# Side-chain swaps in a nanobody against a Natrialbaceae DUF7344 protein

Target, a DUF7344 domain-containing protein from Natrialbaceae (possibly one domain of it): MDHNDCNSDGSATEAECYFTNLEGSLSTDAILELLTHPYRRAILQYLIDASDETATIDGVTTHLVDRESRQSDDRSDRDRLEIAIIHIHLPMLSEKGIVEYDVRSREIRYRRHEGLEALLGCLRALDST

Starting nanobody (VHH): QVQLVESGGGLVQPGGSLRLSCAASGSISSINVRGWYRQAPGKQRELVAHIGSDGLADYADSVKGRFTISRDNAKNTVYLQMNSLKPEDTAVYYCNEQRFSSDPSLWNPYGVAESWGQGTQVTVSS

The two are predicted to dock like this:
Amino acid sequence: MDHNDCNSDGSATEAECYFTNLEGSLSTDAILELLTHPYRRAILQYLIDASDETATIDGVTTHLVDRESRQSDDRSDRDRLEIAIIHIHLPMLSEKGIVEYDVRSREIRYRRHEGLEALLGCLRALDST
Amino acid sequence: QVQLVESGGGLVQPGGSLRLSCAASGSISSINVRGWYRQAPGKQRELVAHIGSDGLADYADSVKGRFTISRDNAKNTVYLQMNSLKPEDTAVYYCNEQRFSSDPSLWNPYGVAESWGQGTQVTVSS
């Protein structure tokens, strides 16, 4: 049957959605918990846009600093942001299987998740104010 | 929400040792990072060491090999063992915690709840 589905065209308003979820996929509540924070949304979008789905912790931190539109002169501010990324935001993503990161190389790898990406797109449209 | 109380500061001679403690009380998230910052007179506050709830620790270059951070999760306490102290280590040392919170009204600019201790003085002087 040639119904539109959410996975193929990214729209849930035109047709009934079929989820071909893999076993062990995230619950809706788990995805929403990850996406409630604008910094986690920004981290995920940065990773999604990466050509090989990898990034460095320094690259993510710099991206978020630039996103704030404010230059900080307090040296501890960048450290506290990076520490929050390493010890709070990345662990939350990793616990749900969305990222892997390596403490030695300081590299982050994104694990594609189509449901999360679809919801992130919708939330970013709402944030366009 | 979370109160942090430092102890263990004091006056010590160069080459000496001190152990700082930071006890946490109140509403405590299982996802957090605890750390020590210091501020010398006329200088900006700087990171000294931090340790996540996962046990992952890191240090500022100026203290690597001399300072050790550790945590006792059962006591909600973080320690900073400071060895081979130098006059340059003289500062007020502040305990910090960043933690997950689902309440946006509690978020600092980095999207986490944050608490600071009141500080404890460390003076390294002959």

The site was mostly helical, taking in target H37 to R40, the stretch from D77 to E95, and nearby E33 and V103. The nanobody approached it with all three CDRs and part of its framework. Numbering runs sequentially along each chain and follows no antibody scheme. Every structure and binding effect here is a computational prediction, not a measurement.

All swaps were in the nanobody, and each step built on the current lead, the best design up to that point.

## 1. S53F, R99Y and P109K

S53 in CDR2 had no steady contact. In CDR3, R99 grazed target I88, and the backbone of P109 hydrogen-bonded to target Y39. Following these swaps, predicted binding was enhanced, and this design became the current lead.

K109 kept the backbone bond and added a salt bridge to target D77. F53 found no steady partner, and Y99 still only grazed I88. The new charge pair was the most visible explanation, though any of the swaps could have contributed.

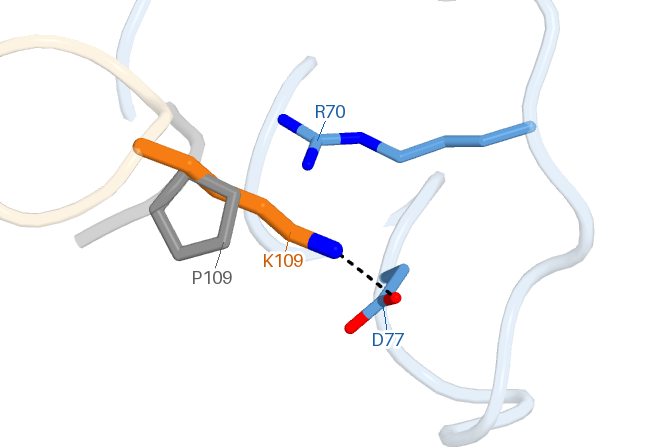
P109K beside target R70 and D77, with the old side chain gray, the new one orange and target residues blue. In every panel, a dashed line is a polar contact in that particular model; the description keeps to bonds found in a majority of the models.

## 2. V33A, Y110D and E114Y

V33 in CDR1 rested on target I83 and H87. In CDR3, Y110 lay against target Y39, D77, R80 and L81, hydrogen-bonding to D77 and, through its backbone, to H89. E114 formed a salt bridge with target R80. Consider this combination, which worsened predicted binding greatly and was dropped.

A33 lost I83, and Y114 hardly reached R80. D110 paired with target R70 and R80, but gave up the tyrosine's hydrogen bonds and put a negative charge near D77. The new salt bridges apparently could not offset the combined losses.

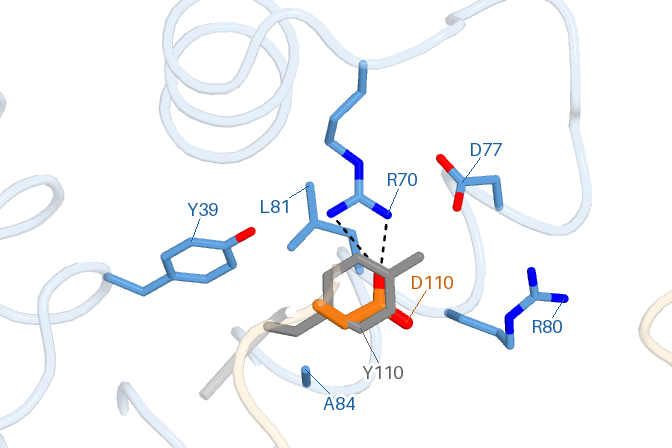
Y110D among target Y39, R70, D77, R80, L81 and A84.

## 3. W107Y

W107 in CDR3 leaned on target T36 and H37. Once W107Y was introduced, the modelled interaction persisted essentially unaltered, so the current lead kept tryptophan.

Y107 held H37 but lost T36, suggesting that a smaller aromatic ring could do most of this job.

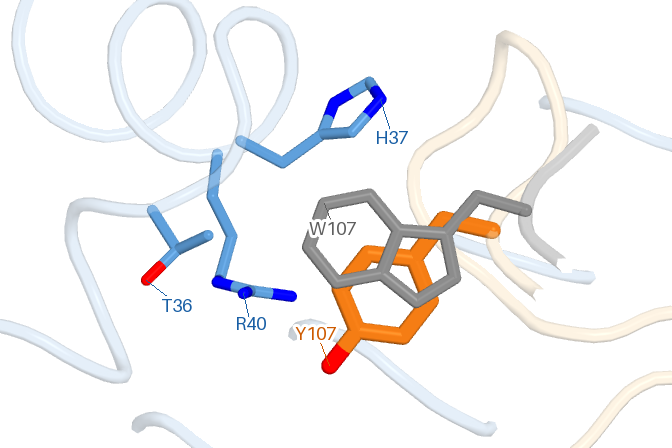
W107Y near target T36, H37 and R40.

## 4. Q98L

Q98 in CDR3 touched target A84 and hydrogen-bonded to the backbone of R80. Following Q98L, computed binding was enhanced, making this the current lead.

L98 kept A84 and lost the hydrogen bond. Nanobody L47 also let go of target D79 and I83, and W107 of T36, so the contacts did not explain the gain. Possibly leucine was cheaper to bury near A84 than a polar amide.

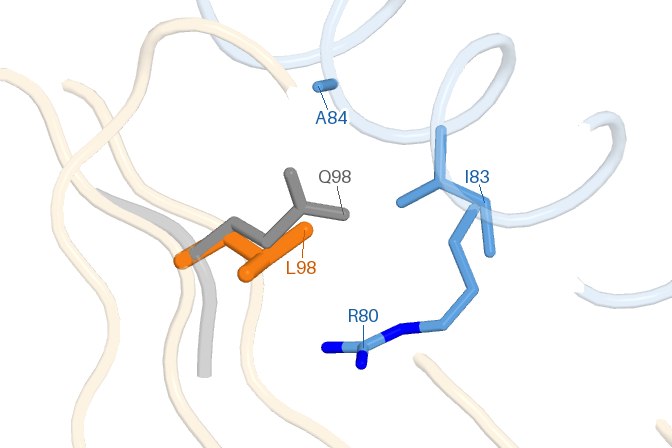
Q98L next to target R80, I83 and A84.

## 5. L56F, Y99F and Y110T

L56 in CDR2 sat against target H87 and V103, and Y99 brushed I88. Y110 touched target D77, R80 and L81, with hydrogen bonds to D77 and H89. Consider this trio, which weakened predicted binding and was set aside.

Both phenylalanines kept their predecessors' contacts, whereas T110 retained only R80 and L81. That pointed to threonine being too short to reach D77, although it was not tested alone.

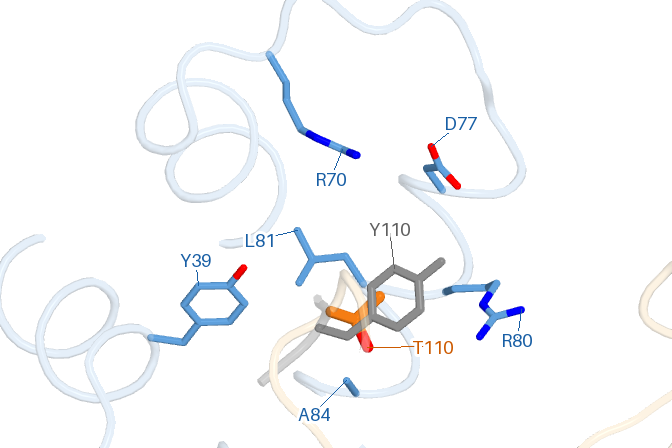
Y110T with target Y39, R70, D77, R80, L81 and A84.

## 6. L98I and G111K

L98 contacted target A84, and the backbone of G111 in CDR3 hydrogen-bonded to target H37. Once both swaps were introduced, the modelled interaction weakened sharply, and neither was kept.

The nanobody shifted on the target. I98 only skimmed R80 and I83, while K111 lost the H37 bond and barely reached R80. Nanobody I31 and F100 came away from target M92. Glycine may have allowed a backbone shape or close approach that lysine could not, but isoleucine's branching could also have interfered.

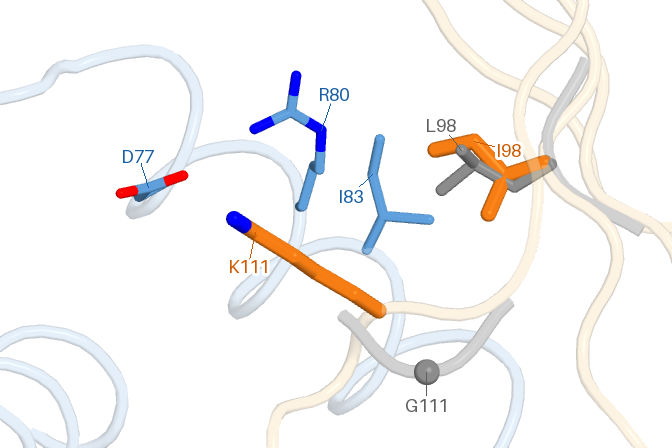
L98I and G111K near target D77, R80 and I83, with the old binder laid onto the new pose.

## 7. S30R and D54R

Neither S30 in CDR1 nor D54 in CDR2 had a steady target contact. Following the pair of swaps, predicted binding was enhanced, and the design took over as the current lead.

Both arginines formed salt bridges with target E95. Nanobody F53 now settled on target P91, and K109 lay against D77. Long, positive side chains probably suited this acidic spot better than a short serine and a like-charged aspartate, though their shares could not be separated.

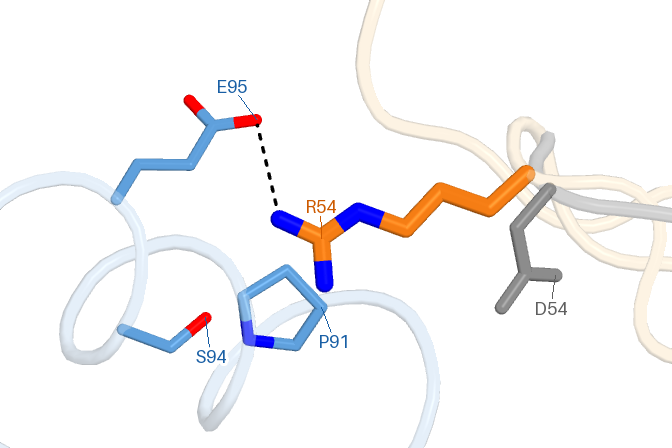
D54R near target P91, S94 and E95.

## 8. N32D, Y110A and V112I

N32 in CDR1 lightly touched target H87 and I88. Y110 held its place at D77, R80, L81 and H89, and V112 in CDR3 nestled against target A84, I88 and H89. Consider these swaps, which worsened computed binding greatly and were discarded.

D32 stayed marginal, I112 lost H89, and A110 kept only R80 and L81. Nanobody framework residue Y37 also lost target R80. Removing the large ring and its hydroxyl at 110 was a plausible main cause, though not an isolated one.

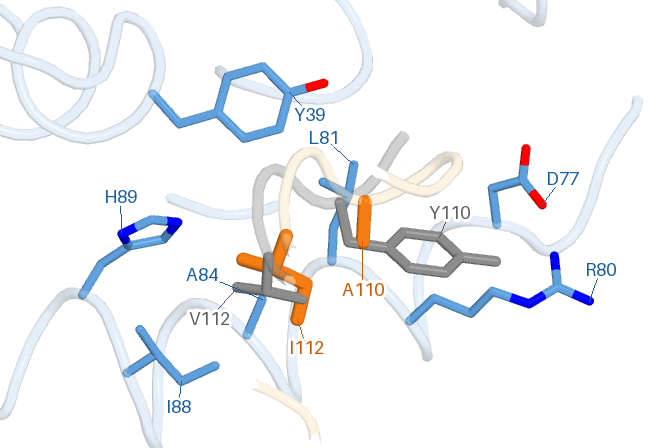
Y110A and V112I among target Y39, D77, R80, L81, A84, I88 and H89.

## 9. L98F and Y99W

In the current lead, L98 made only glancing contact with target R80, I83, A84 and I88, and Y99 with I88. Once L98F and Y99W were introduced, the predicted interaction stayed about the same, as did the current lead.

F98 pressed more fully on those residues, while W99 remained peripheral. Nanobody K109 no longer lay against target D77, and V112 lost H89. There seemed to be room for larger rings, but losses elsewhere may have cancelled any benefit.

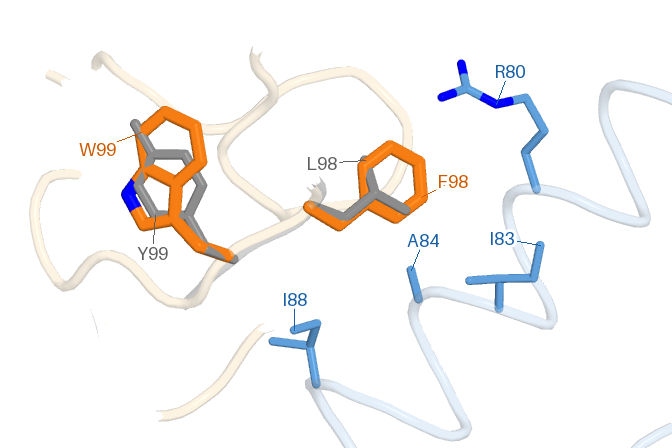
L98F and Y99W beside target R80, I83, A84 and I88.

## 10. Y99L

Y99 just reached target I88. Following Y99L, predicted binding was reduced, so tyrosine stayed.

L99 grazed I88 too, and nanobody V112 lost target H89. Direct contacts explained little. An aromatic ring at 99 may have helped support the shape of CDR3, which would fit the tolerance of tryptophan in step 9.

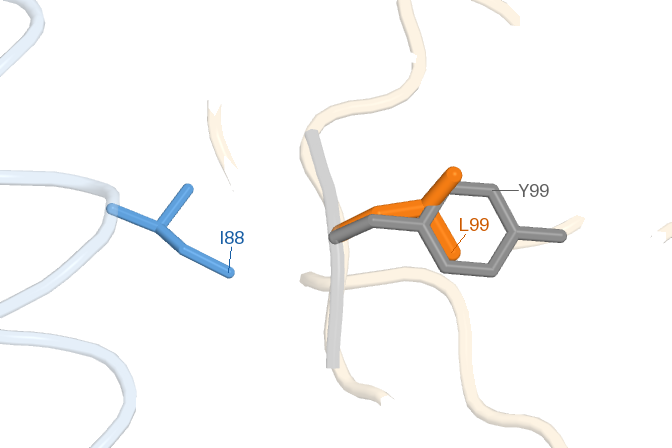
Y99L near target I88.

## 11. R54Y, N96Y and Y110F

R54 paired with target E95, N96 at the base of CDR3 hydrogen-bonded to target R80, and Y110 bonded to D77 and H89. Consider this set, which lowered predicted binding steeply and was not carried forward.

Y54 traded the salt bridge for a hydrogen bond, and Y96 had no steady contact. F110 still lay on D77, R80 and L81 but lost the hydrogen bonds. Nanobody Y37 also lost R80, and F53 lost P91. Keeping the ring at 110 was evidently not enough when so much polar contact changed together.

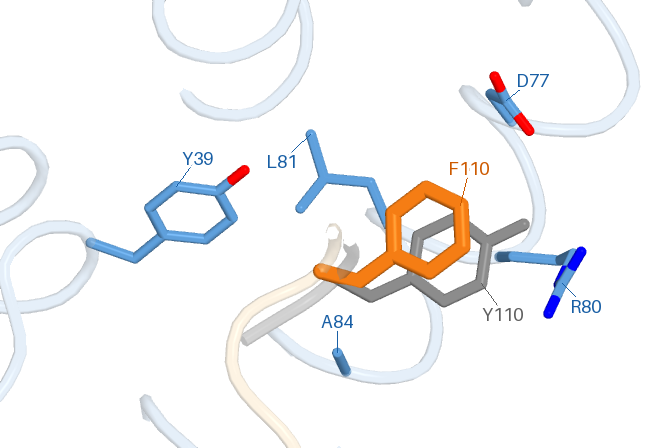
Y110F with target Y39, D77, R80, L81 and A84.

## 12. F53S, R54D and W107Y

F53 rested on target P91, R54 paired with E95, and W107 touched target H37 and P38. Once these swaps were introduced, the modelled interaction weakened, and the current lead stood.

S53 lost steady contact, D54 merely brushed target H87, and Y107 kept only H37. Since W107Y alone had been neutral in an earlier lead, the CDR2 reversions were the likelier cause.

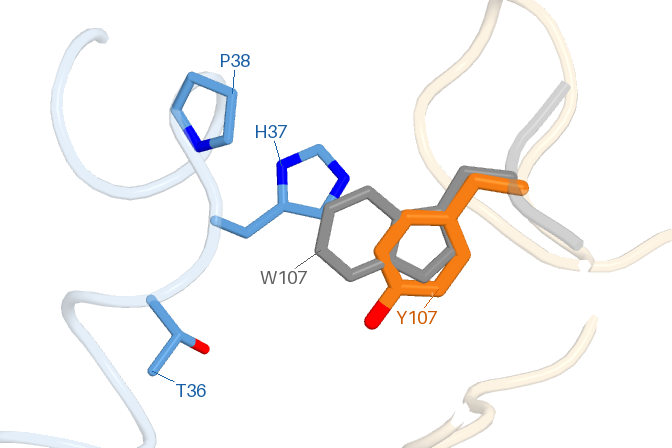
W107Y alongside target T36, H37 and P38.

## 13. N96D

N96 hydrogen-bonded to target R80. Following N96D, computed binding was practically unaltered, and asparagine was retained.

D96 made a salt bridge with R80, and nanobody L98 and W116 also settled against that arginine, while K109 loosened against D77. Burying a charge has a cost, which may have offset the new pairing.

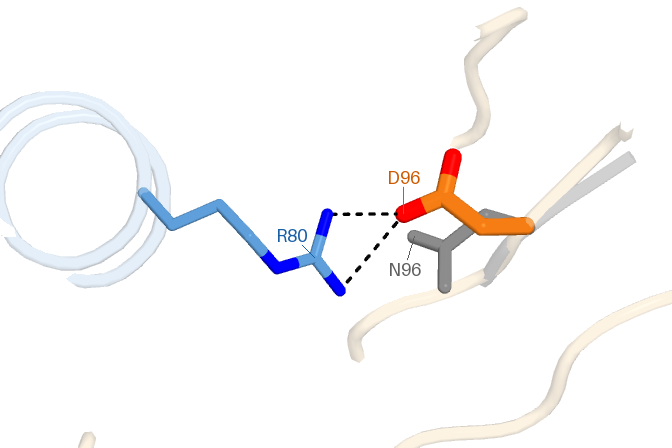
N96D beside target R80.

## 14. F53S and Y99R

F53 lay on target P91, and Y99 skimmed I88. Consider this double reversion, which worsened predicted binding and was dropped.

S53 lost P91, and R99 still skimmed I88. Nanobody R54 left target E95 and hydrogen-bonded to target Y101 instead. F53 may have helped position its neighbor, but losing the ring at 99 could also have mattered, as in step 10.

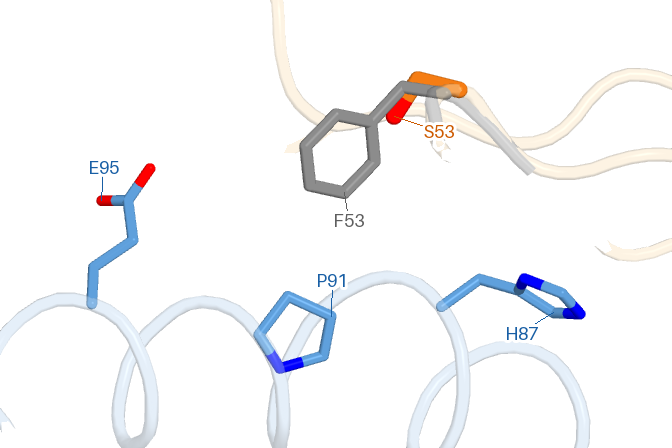
F53S near target H87, P91 and E95.

## 15. H50N

H50 in CDR2 sat against target I83 and H87. Once H50N was introduced, the predicted interaction persisted largely unaltered, and the current lead kept histidine.

The smaller N50 touched both residues only lightly, suggesting that snug contact here contributed little.

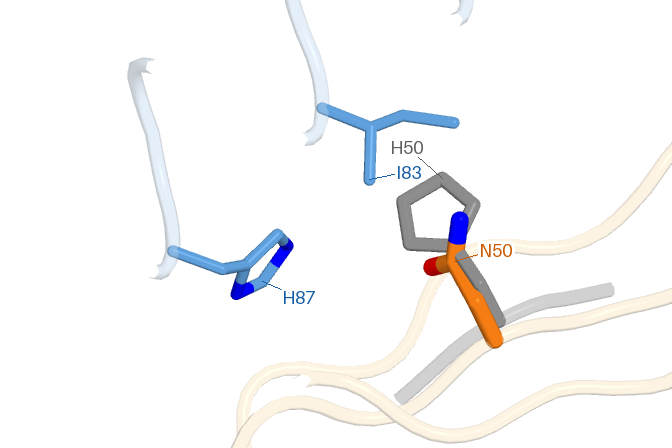
H50N next to target I83 and H87.

## 16. F53S and Y110W

F53 contacted target P91, while Y110 lay against D77, R80 and L81 and bonded to D77 and H89. Following these swaps, modelled binding was reduced, and both were left behind.

W110 preserved the packing and the backbone bond to H89, but not the hydrogen bond to D77. S53 lost P91, and R54 again lost its salt bridge with E95. Either swap could have caused the decline.

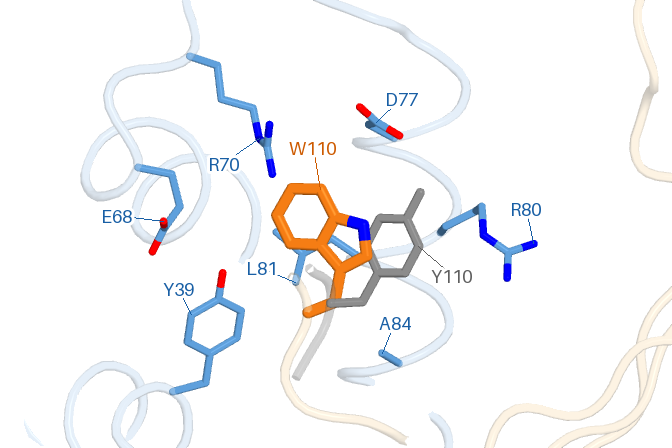
Y110W among target Y39, E68, R70, D77, R80, L81 and A84.

## 17. F53S, R54G and W107Y

F53 touched target P91, R54 paired with E95, and W107 leaned on H37 and P38. Consider this combination, which reduced predicted binding and left the current lead in place.

Neither S53 nor G54 made steady contact, and Y107 held only H37. Glycine brought no negative charge, so this result and step 12 both fitted a loss of useful CDR2 contacts, with no need to invoke repulsion.

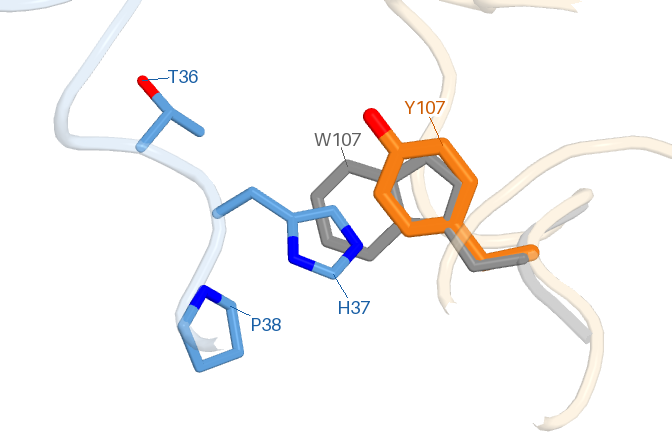
W107Y with target T36, H37 and P38.

## The best design

The overall best came from step 7 and carried S30R, S53F, D54R, Q98L, R99Y and P109K. It was predicted to bind far better than the start, with a confidently modelled interface.

Final sequence: QVQLVESGGGLVQPGGSLRLSCAASGSISRINVRGWYRQAPGKQRELVAHIGFRGLADYADSVKGRFTISRDNAKNTVYLQMNSLKPEDTAVYYCNELYFSSDPSLWNKYGVAESWGQGTQVTVSS

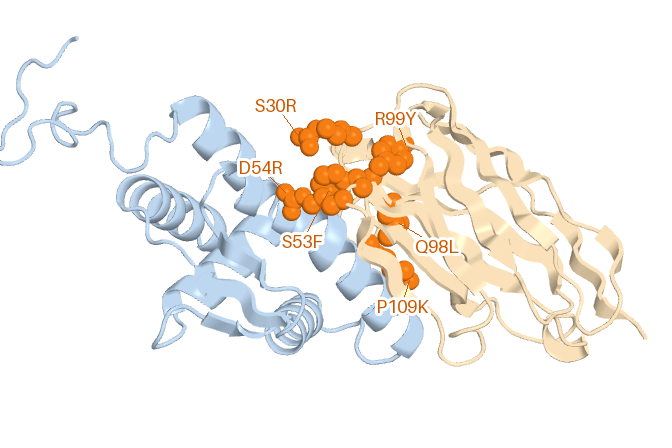
The whole final complex, with the target pale blue, the binder pale orange and side chains that differ from the start as orange spheres.

## What this target wants from a binder

The predictions favored a CDR3 with Y110, whose ring lay along target D77, R80 and L81 and whose hydroxyl could bond to D77. Every design replacing it fared worse, though always with other swaps present. Beside it, the favored arrangement had G111 bonding to target H37 and V112 against A84, I88 and H89.

They also favored matching the target's charges: K109 at D77, R30 and R54 at E95, and E114 with polar N96 and Y37 at R80. The preferred nonpolar side chains were leucine at 98, an aromatic at 99, and F53 on target P91. Nanobody I31, V33, L56 and F100 covered the surface from target I83 to M92, plus V103.

H50N, N96D, W107Y and the L98F/Y99W pair were tolerated without predicted gain. The models argued against leucine at 99 and, less directly, against small or acidic residues at 110, lysine at 111, and stripping CDR2 of F53 and R54.